Substitutions in a minibinder against a Paramecium HSF-type protein

The starting design is a 92-residue minibinder whose two helices lie along a helical stretch of its target, an HSF-type DNA-binding domain-containing protein from Paramecium. All structures and outcomes here come from computation, and none has been measured in an experiment.

Target sequence: MKNQISSLILKTYNILENNMYEDIVSWNQDGLSFTVKNINQFSSIVLPNHFKHLNFSSYIKMLNMHDFHKTQIESVNEFKNEYFQKGRKDLLHQIKRQAHNKLKALSQSIQHDSQDKLDQLSQKCDYLNNLCSSLFERNHKVIKDNKSLLKVVTSHSKIYFQDEIQHQEQLCIKKEELTNNDL

Starting design: NAEKIKKYEKAEKRFEKIAKNLSKALKKNFEIKAKELKYIDDYKKGKLSPEELKKIALEIIKMYIEALKDIAEIKKQLAELQKEIAEIKAMN

In silico complex, binder last:
């Protein structure tokens, strides 16, 4: 394992244990996770002073490589590792010994990207299906309106094609209903 | 996983084909609508005999019925693709 990875963990731990930047980054109340409360100040003050030439996205990437997990999605930068606890400096060595964490973090990133693409494709399919349903309903209504108009205009004529048209229309409605029920 | 990526790319190509078919169906519907508007306008102006009116109205109705069949087929293809997407999402 590289000493740089161990150095990041140790420096982060010391910053938190000594409350060096309590308003910017601190342990949570349970001591099992820590939060970056102010990203701008963390990036402008903490990172330059302790992690030379490291920006916030790179810092987060290095945390992820050490099996740290963000515990909330929105606006809160809370990070947790089972071996990274307040008052438990003795556990930090176990973070170093997980040689598979780099492969695990990369695999999780690839899986998340693939899932997002599939979700986007599914949403596009839903959009087209909704367009099709709207168009089907419009055309169905227009057919009924034209039949009614033709009936009024030609009320004296016998029109055998009306029965055939209604039969074909019912076949189309049944086909659409079957596809809607598959969802 | 390389297999999952290949299946996603195949599903995306199927989507593009379905979208192209829907675009064609939309163009046909605009053409039918234009013919319908002309038929209604000609009728209002007294330019259509009773036999011409019946013939054109039947043709328009049949064209809309064929458009309904095309839309139903596209919806079927979308449902099949959604099932395929769900199967790909379940892969490890």
């Amino acid at each position: 394992m590289k000493n740089q990875i161990s150095s990041l963990i140790l420096k982060t731990y010391n910053i938190l244990e000594n409350n060096m930047y309590e308003d910017i980054v601190s342990w949570n109340q349970d001591g099992l996770s820590f939060t970056v409360k102010n990203i701008n100040q963390f990036s402008s003050i903490v990172l330059p002073n302790h992690f030379k030439h490291l920006n916030f996205s790179s810092y987060i990437k290095m945390l992820n490589m050490h099996d740290f997990h963000k515990t909330q999605i929105e606006s809160v930068n809370e990070f947790k590792n089972e071996y990274f606890q307040k008052g438990r400096k003795d556990l930090l060595h176990q973070i170093k010994r997980q040689a598979h964490n780099k492969l695990k973090a990369l695999s999780q990133s690839i899986q998340h990207d693939s899932q997002d693409k599939l979700d986007q494709l599914s949403q596009k399919c839903d959009y087209l299906n909704n367009l099709c349903s709207s168009l089907f309903e419009r055309n169905h209504k227009v057919i009924k309106d034209n039949k009614s108009l033709l009936k009024v205009v030609t009320s004296h004529s016998k029109i055998y094609f009306q029965d055939e048209i209604q039969h074909q229309e019912q076949l189309c409605i049944k086909k659409e209903e079957l596809t809607n029920n598959d969802l | 996983n390389a297999e999952k990526i290949k299946k996603y790319e195949k599903a995306e190509k199927r989507f593009e084909k379905i979208a192209k078919n829907l675009s064609k169906a939309l163009k046909k519907n605009f053409e039918i609508k234009a013919k319908e508007l002309k038929y209604i306008d000609d009728y209002k102006k007294g330019k259509l005999s009773p036999e011409e009116l019946k013939k054109i109205a039947l043709e328009i109705i049949k064209m809309y019925i064929e458009a309904l069949k095309d839309i139903a087929e596209i919806k079927k293809q979308l449902a099949e693709l959604q099932k395929e997407i769900a199967e790909i999402k379940a892969m490890n």

From the binder's first helix, Tyr8, Phe15 and Leu22 rest on the target between Lys117 and Cys132, while Asn29 and Glu36 hydrogen-bond to the target's Asn139 and Asn146. The second helix runs back the other way, from binder Leu53 beside target Val153 to binder Lys89, which forms a salt bridge with target Asp119.

Each step makes one substitution in the reference, meaning the best design so far. Residues numbered above 92 always belong to the target.

Step 1. The binder's Phe15 lies against Leu121, Lys124, Cys125 and Leu128. What follows from changing phenylalanine 15 to isoleucine? Prediction: The substitution is computed to be unfavorable, and the starting design remains the reference. Isoleucine reaches the same residues, but elsewhere binder Ile85 loses Leu118 and Gln82 stops packing on Ser122. A smaller, branched side chain probably covers this patch less fully than a flat ring.

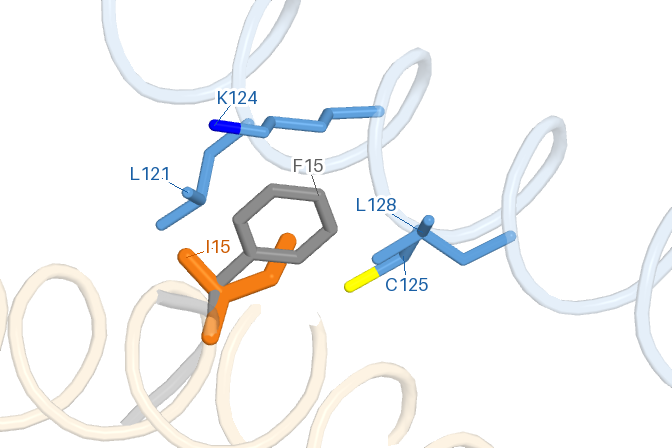
Phenylalanine 15 to isoleucine, with the old side chain in gray, the new one in orange and the target's Leu121, Lys124, Cys125 and Leu128 in blue. The close-ups each come from a single predicted structure, whose polar contacts are dashed; the text counts only contacts that most of the models share.

Step 2. On the second helix, binder Lys75 hydrogen-bonds to Asn129 and Ser133 and packs against Cys132. How does the design respond to lysine 75 to glutamine? Prediction: Computed binding is about the same, so the reference stays. Glutamine makes the same contacts, suggesting that a neutral hydrogen-bonding group serves these uncharged partners as well as a charged one.

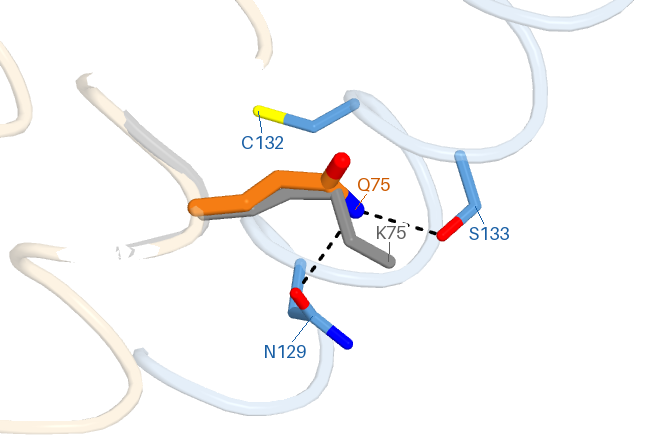
Lysine 75 to glutamine, beside the target's Asn129, Cys132 and Ser133.

Step 3. Leu81, farther along that helix, touches Cys125. What is the effect of leucine 81 to tyrosine? Prediction: This is predicted to impair binding greatly and is discarded. The complex no longer has a reliable modelled arrangement, so no new contacts can be assigned. The long, rigid ring may be too bulky for the space leucine occupies.

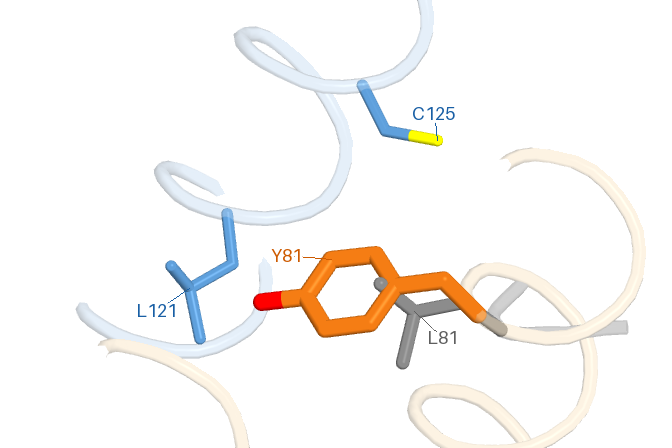
Leucine 81 to tyrosine, with the target's Leu121 and Cys125.

Step 4. Near the start of the second helix, binder Leu53 rests on Val153. What happens with leucine 53 to phenylalanine? Prediction: The substitution is predicted to improve binding, and this design becomes the reference. The ring keeps Val153 and adds Leu149 and Leu150, while binder Ile40 gains Leu149 and Glu36 now packs against Asn146. The larger side chain appears to cover hydrophobic surface that leucine leaves unused.

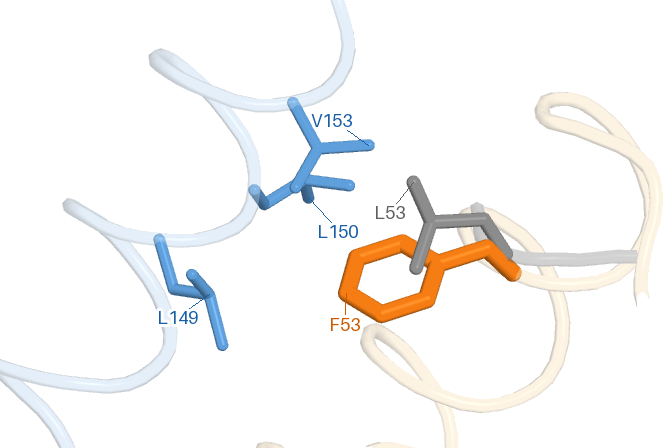
Leucine 53 to phenylalanine, next to the target's Leu149, Leu150 and Val153.

Step 5. In the new reference, Phe15 still covers Leu121, Lys124, Cys125 and Leu128. How does phenylalanine 15 to aspartate fare? Prediction: It is computed to be unfavorable and is not kept. Aspartate forms a salt bridge with Lys124 and still touches Leu121, but gives up Cys125 and Leu128. The charge pair probably cannot repay the lost packing and the cost of placing a carboxylate on a largely nonpolar patch.

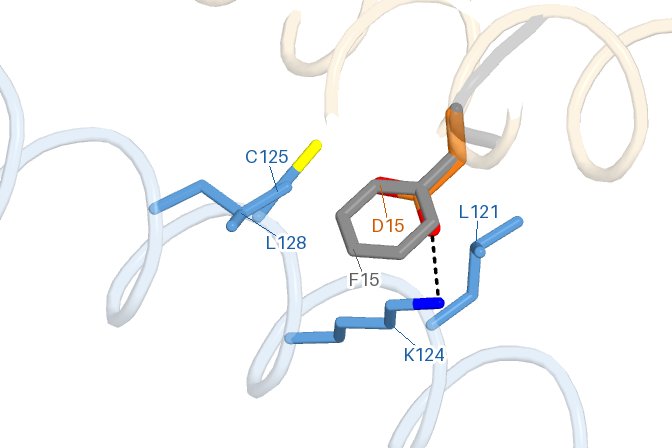
Phenylalanine 15 to aspartate, shown with the target's Leu121, Lys124, Cys125 and Leu128.

Step 6. Against that same patch, from Leu121 to Leu128, what comes of phenylalanine 15 to tyrosine? Prediction: Modelled binding is essentially unchanged, and Phe15 stays. Tyrosine preserves the original contacts. Elsewhere binder Leu58 meets Phe161 and Ile65 meets Ile165 and Gln168, with no clear benefit. Taken with the isoleucine and aspartate results, this suggests that the site prefers an aromatic ring and tolerates a hydroxyl on it.

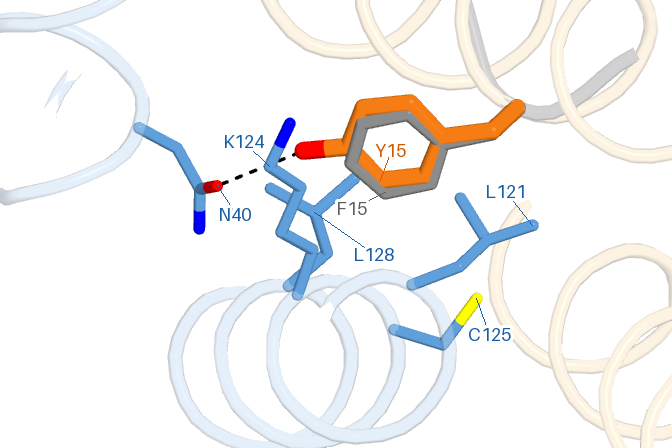
Phenylalanine 15 to tyrosine, among the target's Asn40, Leu121, Lys124, Cys125 and Leu128.

Step 7. Midway along the second helix, the reference's Leu68 packs against Phe136 and Asn139. What does leucine 68 to valine do? Prediction: The substitution is computed to be roughly neutral, so leucine is retained. Valine holds both partners and also touches His140, although binder Glu36 stops packing on Asn146. The site seems able to accept a somewhat smaller hydrophobic residue.

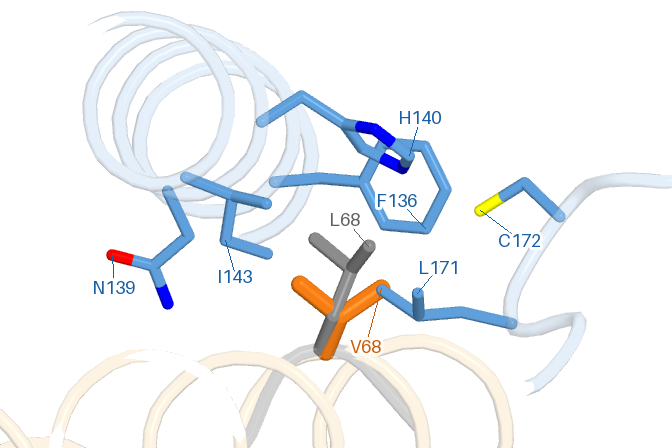
Leucine 68 to valine, near the target's Phe136, Asn139, His140, Ile143, Leu171 and Cys172.

Step 8. Toward the binder's C-terminus, Ile85 sits against Leu118, Leu121 and Ser122. How does isoleucine 85 to valine compare? Prediction: It is predicted to impair binding, leaving the reference in place. Valine keeps Leu121 and Ser122 but misses Leu118. Binder Gln82 also loses its hydrogen bonds to Ser122, and Ile74 its contact with Cys132. Removing one carbon apparently loosens the fit beyond the substituted position.

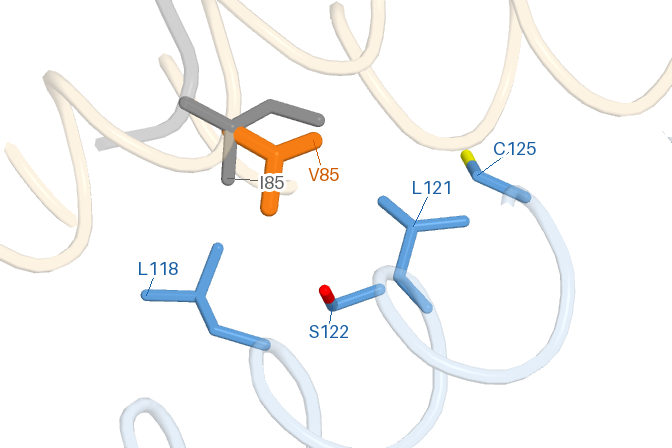
Isoleucine 85 to valine, with the target's Leu118, Leu121, Ser122 and Cys125.

Step 9. The binder's Ile60 only grazes Asn146. What results from isoleucine 60 to methionine? Prediction: The computed effect is unfavorable, and isoleucine stays. Methionine has no consistent contact with the target, and the packing gained in step 4 by binder Glu36 on Asn146, Ile40 on Leu149 and Phe53 on Leu150 disappears. Ile60 may support these residues from within the binder, a job a more flexible side chain could do less well.

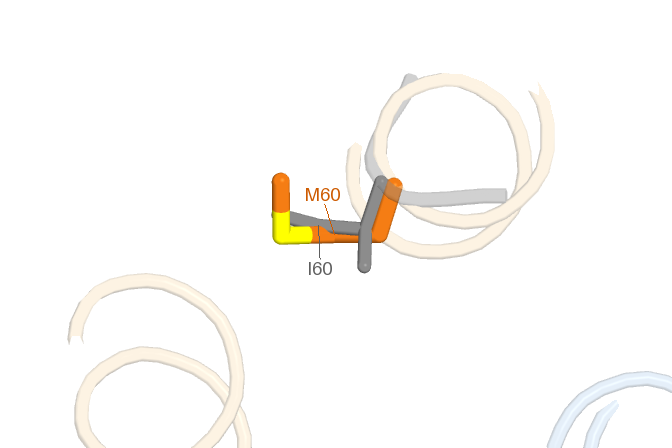
Isoleucine 60 to methionine, with no target residue near enough to draw.

Step 10. With binder Ile85 still on Leu118, Leu121 and Ser122, what is the outcome of isoleucine 85 to tyrosine? Prediction: A large loss of binding is predicted, and the substitution is dropped. Like valine, tyrosine retains Leu121 and Ser122 but loses Leu118, and binder Gln82 no longer packs on Ser122. Since both a smaller and a larger residue fare worse, the site probably depends on isoleucine's particular shape.

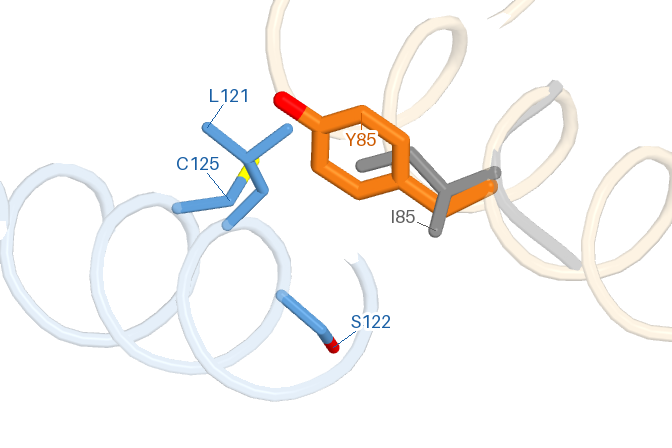
Isoleucine 85 to tyrosine, beside the target's Leu121, Ser122 and Cys125.

Step 11. On the first helix, binder Glu36 both hydrogen-bonds to Asn146 and packs against it. What follows from glutamate 36 to arginine? Prediction: Computed binding hardly moves, and the reference is unchanged. Arginine keeps a hydrogen bond to Asn146 and packs on Val142 instead. The sign of the charge seems to matter little beside this neutral amide.

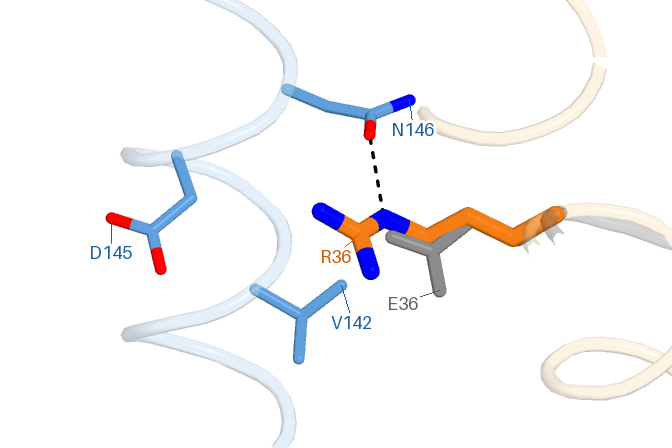
Glutamate 36 to arginine, with the target's Val142, Asp145 and Asn146.

Step 12. Binder Glu12 makes only glancing contact with Leu121. How does the design respond to glutamate 12 to aspartate? Prediction: No clear difference in binding is predicted, so glutamate remains. Aspartate is just as marginal against Leu121. Shortening an acidic side chain at the rim probably leaves the interface much as it was.

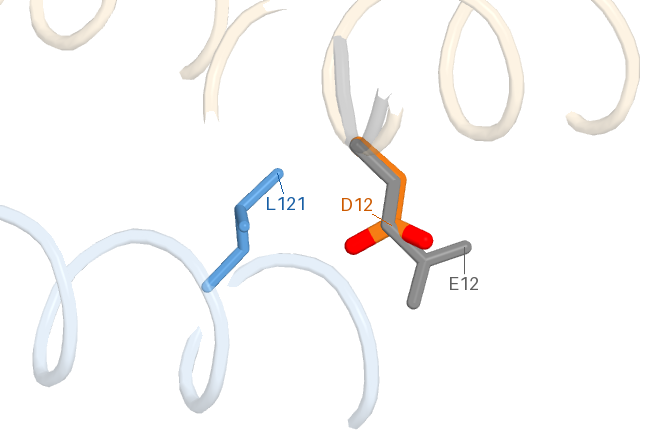
Glutamate 12 to aspartate, near the target's Leu121.

Step 13. Late in the first helix, binder Tyr43 leans on Val153. What is the effect of tyrosine 43 to methionine? Prediction: This is predicted to impair binding and is not carried forward. Methionine touches Leu149 instead of Val153. Binder Ile40 loses Leu149, Glu36 stops packing on Asn146, and Tyr39 loses a hydrogen bond to that asparagine. The rigid ring may help seat this whole end of the helix.

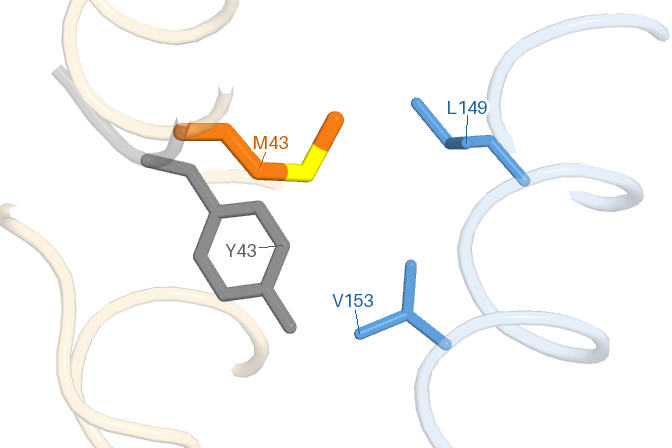
Tyrosine 43 to methionine, shown with the target's Leu149 and Val153.

Step 14. Starting again from Tyr43 on Val153, what happens with tyrosine 43 to isoleucine? Prediction: The substitution is computed to be unfavorable, so tyrosine stays. Isoleucine makes no lasting target contact, and binder Glu36 and Ile40 again lose their packing. Both replacements are hydrophobic yet miss Val153, which suggests that the ring's reach and shape are what count.

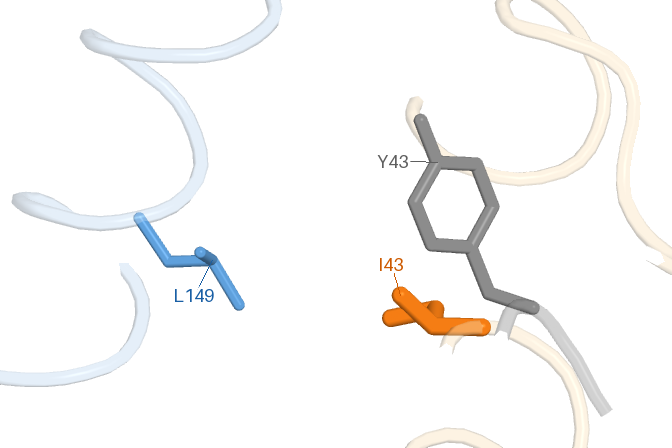
Tyrosine 43 to isoleucine, next to the target's Leu149.

Step 15. The reference's Glu36 still packs on Asn146 and hydrogen-bonds to it. How does glutamate 36 to asparagine fare? Prediction: It is predicted to improve binding, giving a new reference that also carries Phe53. Asparagine keeps the hydrogen bond without the packing. Binder Ala57 gains Leu150, while Leu26 loses Leu135. Glutamate and arginine are both long and charged, so a short, neutral amide may pair with Asn146 at less cost, though the contacts alone do not explain the gain.

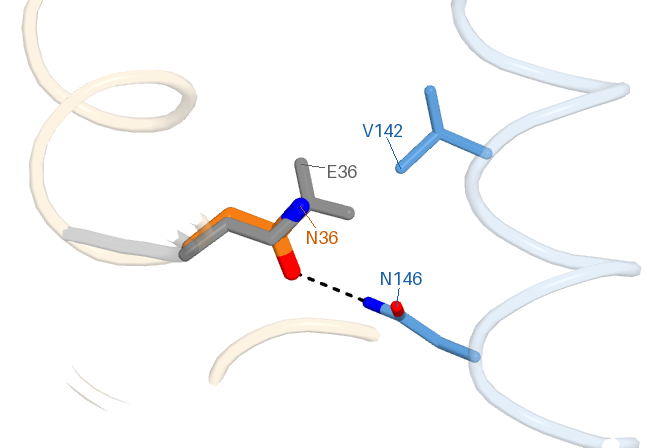
Glutamate 36 to asparagine, beside the target's Val142 and Asn146.

Step 16. Early in the first helix, binder Ala11 just brushes Leu121. What does alanine 11 to tryptophan do? Prediction: The change is computed to be unfavorable, and alanine is retained. Tryptophan packs on Leu118, but binder Tyr8 loses that same residue. Ile74 also loses Cys132, and Gln82 its hydrogen bond to the Ser122 backbone. The bulky ring seems to compete for surface that is already covered.

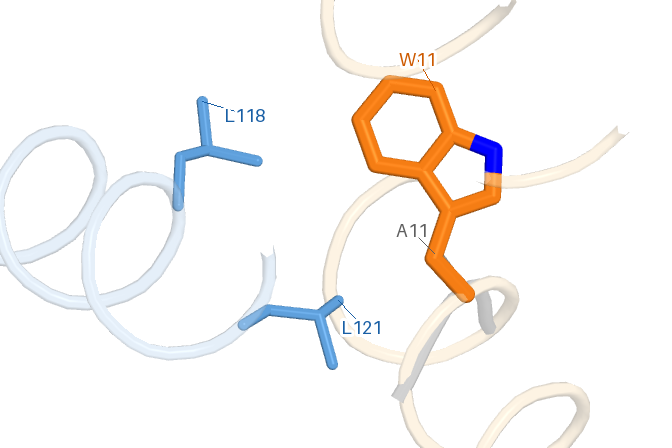
Alanine 11 to tryptophan, with the target's Leu118 and Leu121.

The best design overall carries leucine 53 to phenylalanine and glutamate 36 to asparagine. It is predicted to bind far better than the starting design, and its interface is modelled with confidence. In that model the binder's second helix also meets the target between Phe161 and Asn180, including salt bridges from binder Glu73 to Lys175 and from binder Lys75 to Glu176. No step isolates the value of those contacts.

Final design: NAEKIKKYEKAEKRFEKIAKNLSKALKKNFEIKAKNLKYIDDYKKGKLSPEEFKKIALEIIKMYIEALKDIAEIKKQLAELQKEIAEIKAMN

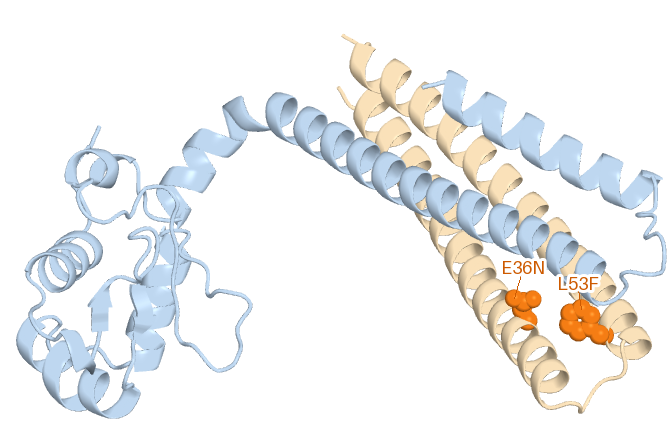
The final complex, with the target in pale blue, the binder in pale orange and the side chains that differ from the start as orange spheres.

For this target, the predictions favor hydrophobic side chains fitted to each patch along its helix. Around Leu149, Leu150 and Val153, they favor aromatic rings at binder positions 43 and 53, with isoleucine behind them at 60. The patch from Leu121 to Leu128 suits phenylalanine or tyrosine at 15. Near Leu118 and Cys125, isoleucine at 85 and leucine at 81 are preferred, while position 68 accepts leucine or valine against Phe136. Among polar contacts, asparagine at 36 is the best partner tried for Asn146, and positions 12 and 75 tolerate similar polar replacements.

The predictions argue against bulky rings at 11, 81 and 85, valine at 85, methionine at 60, and giving up the rings at 15 and 43, even where the exchange brings a salt bridge.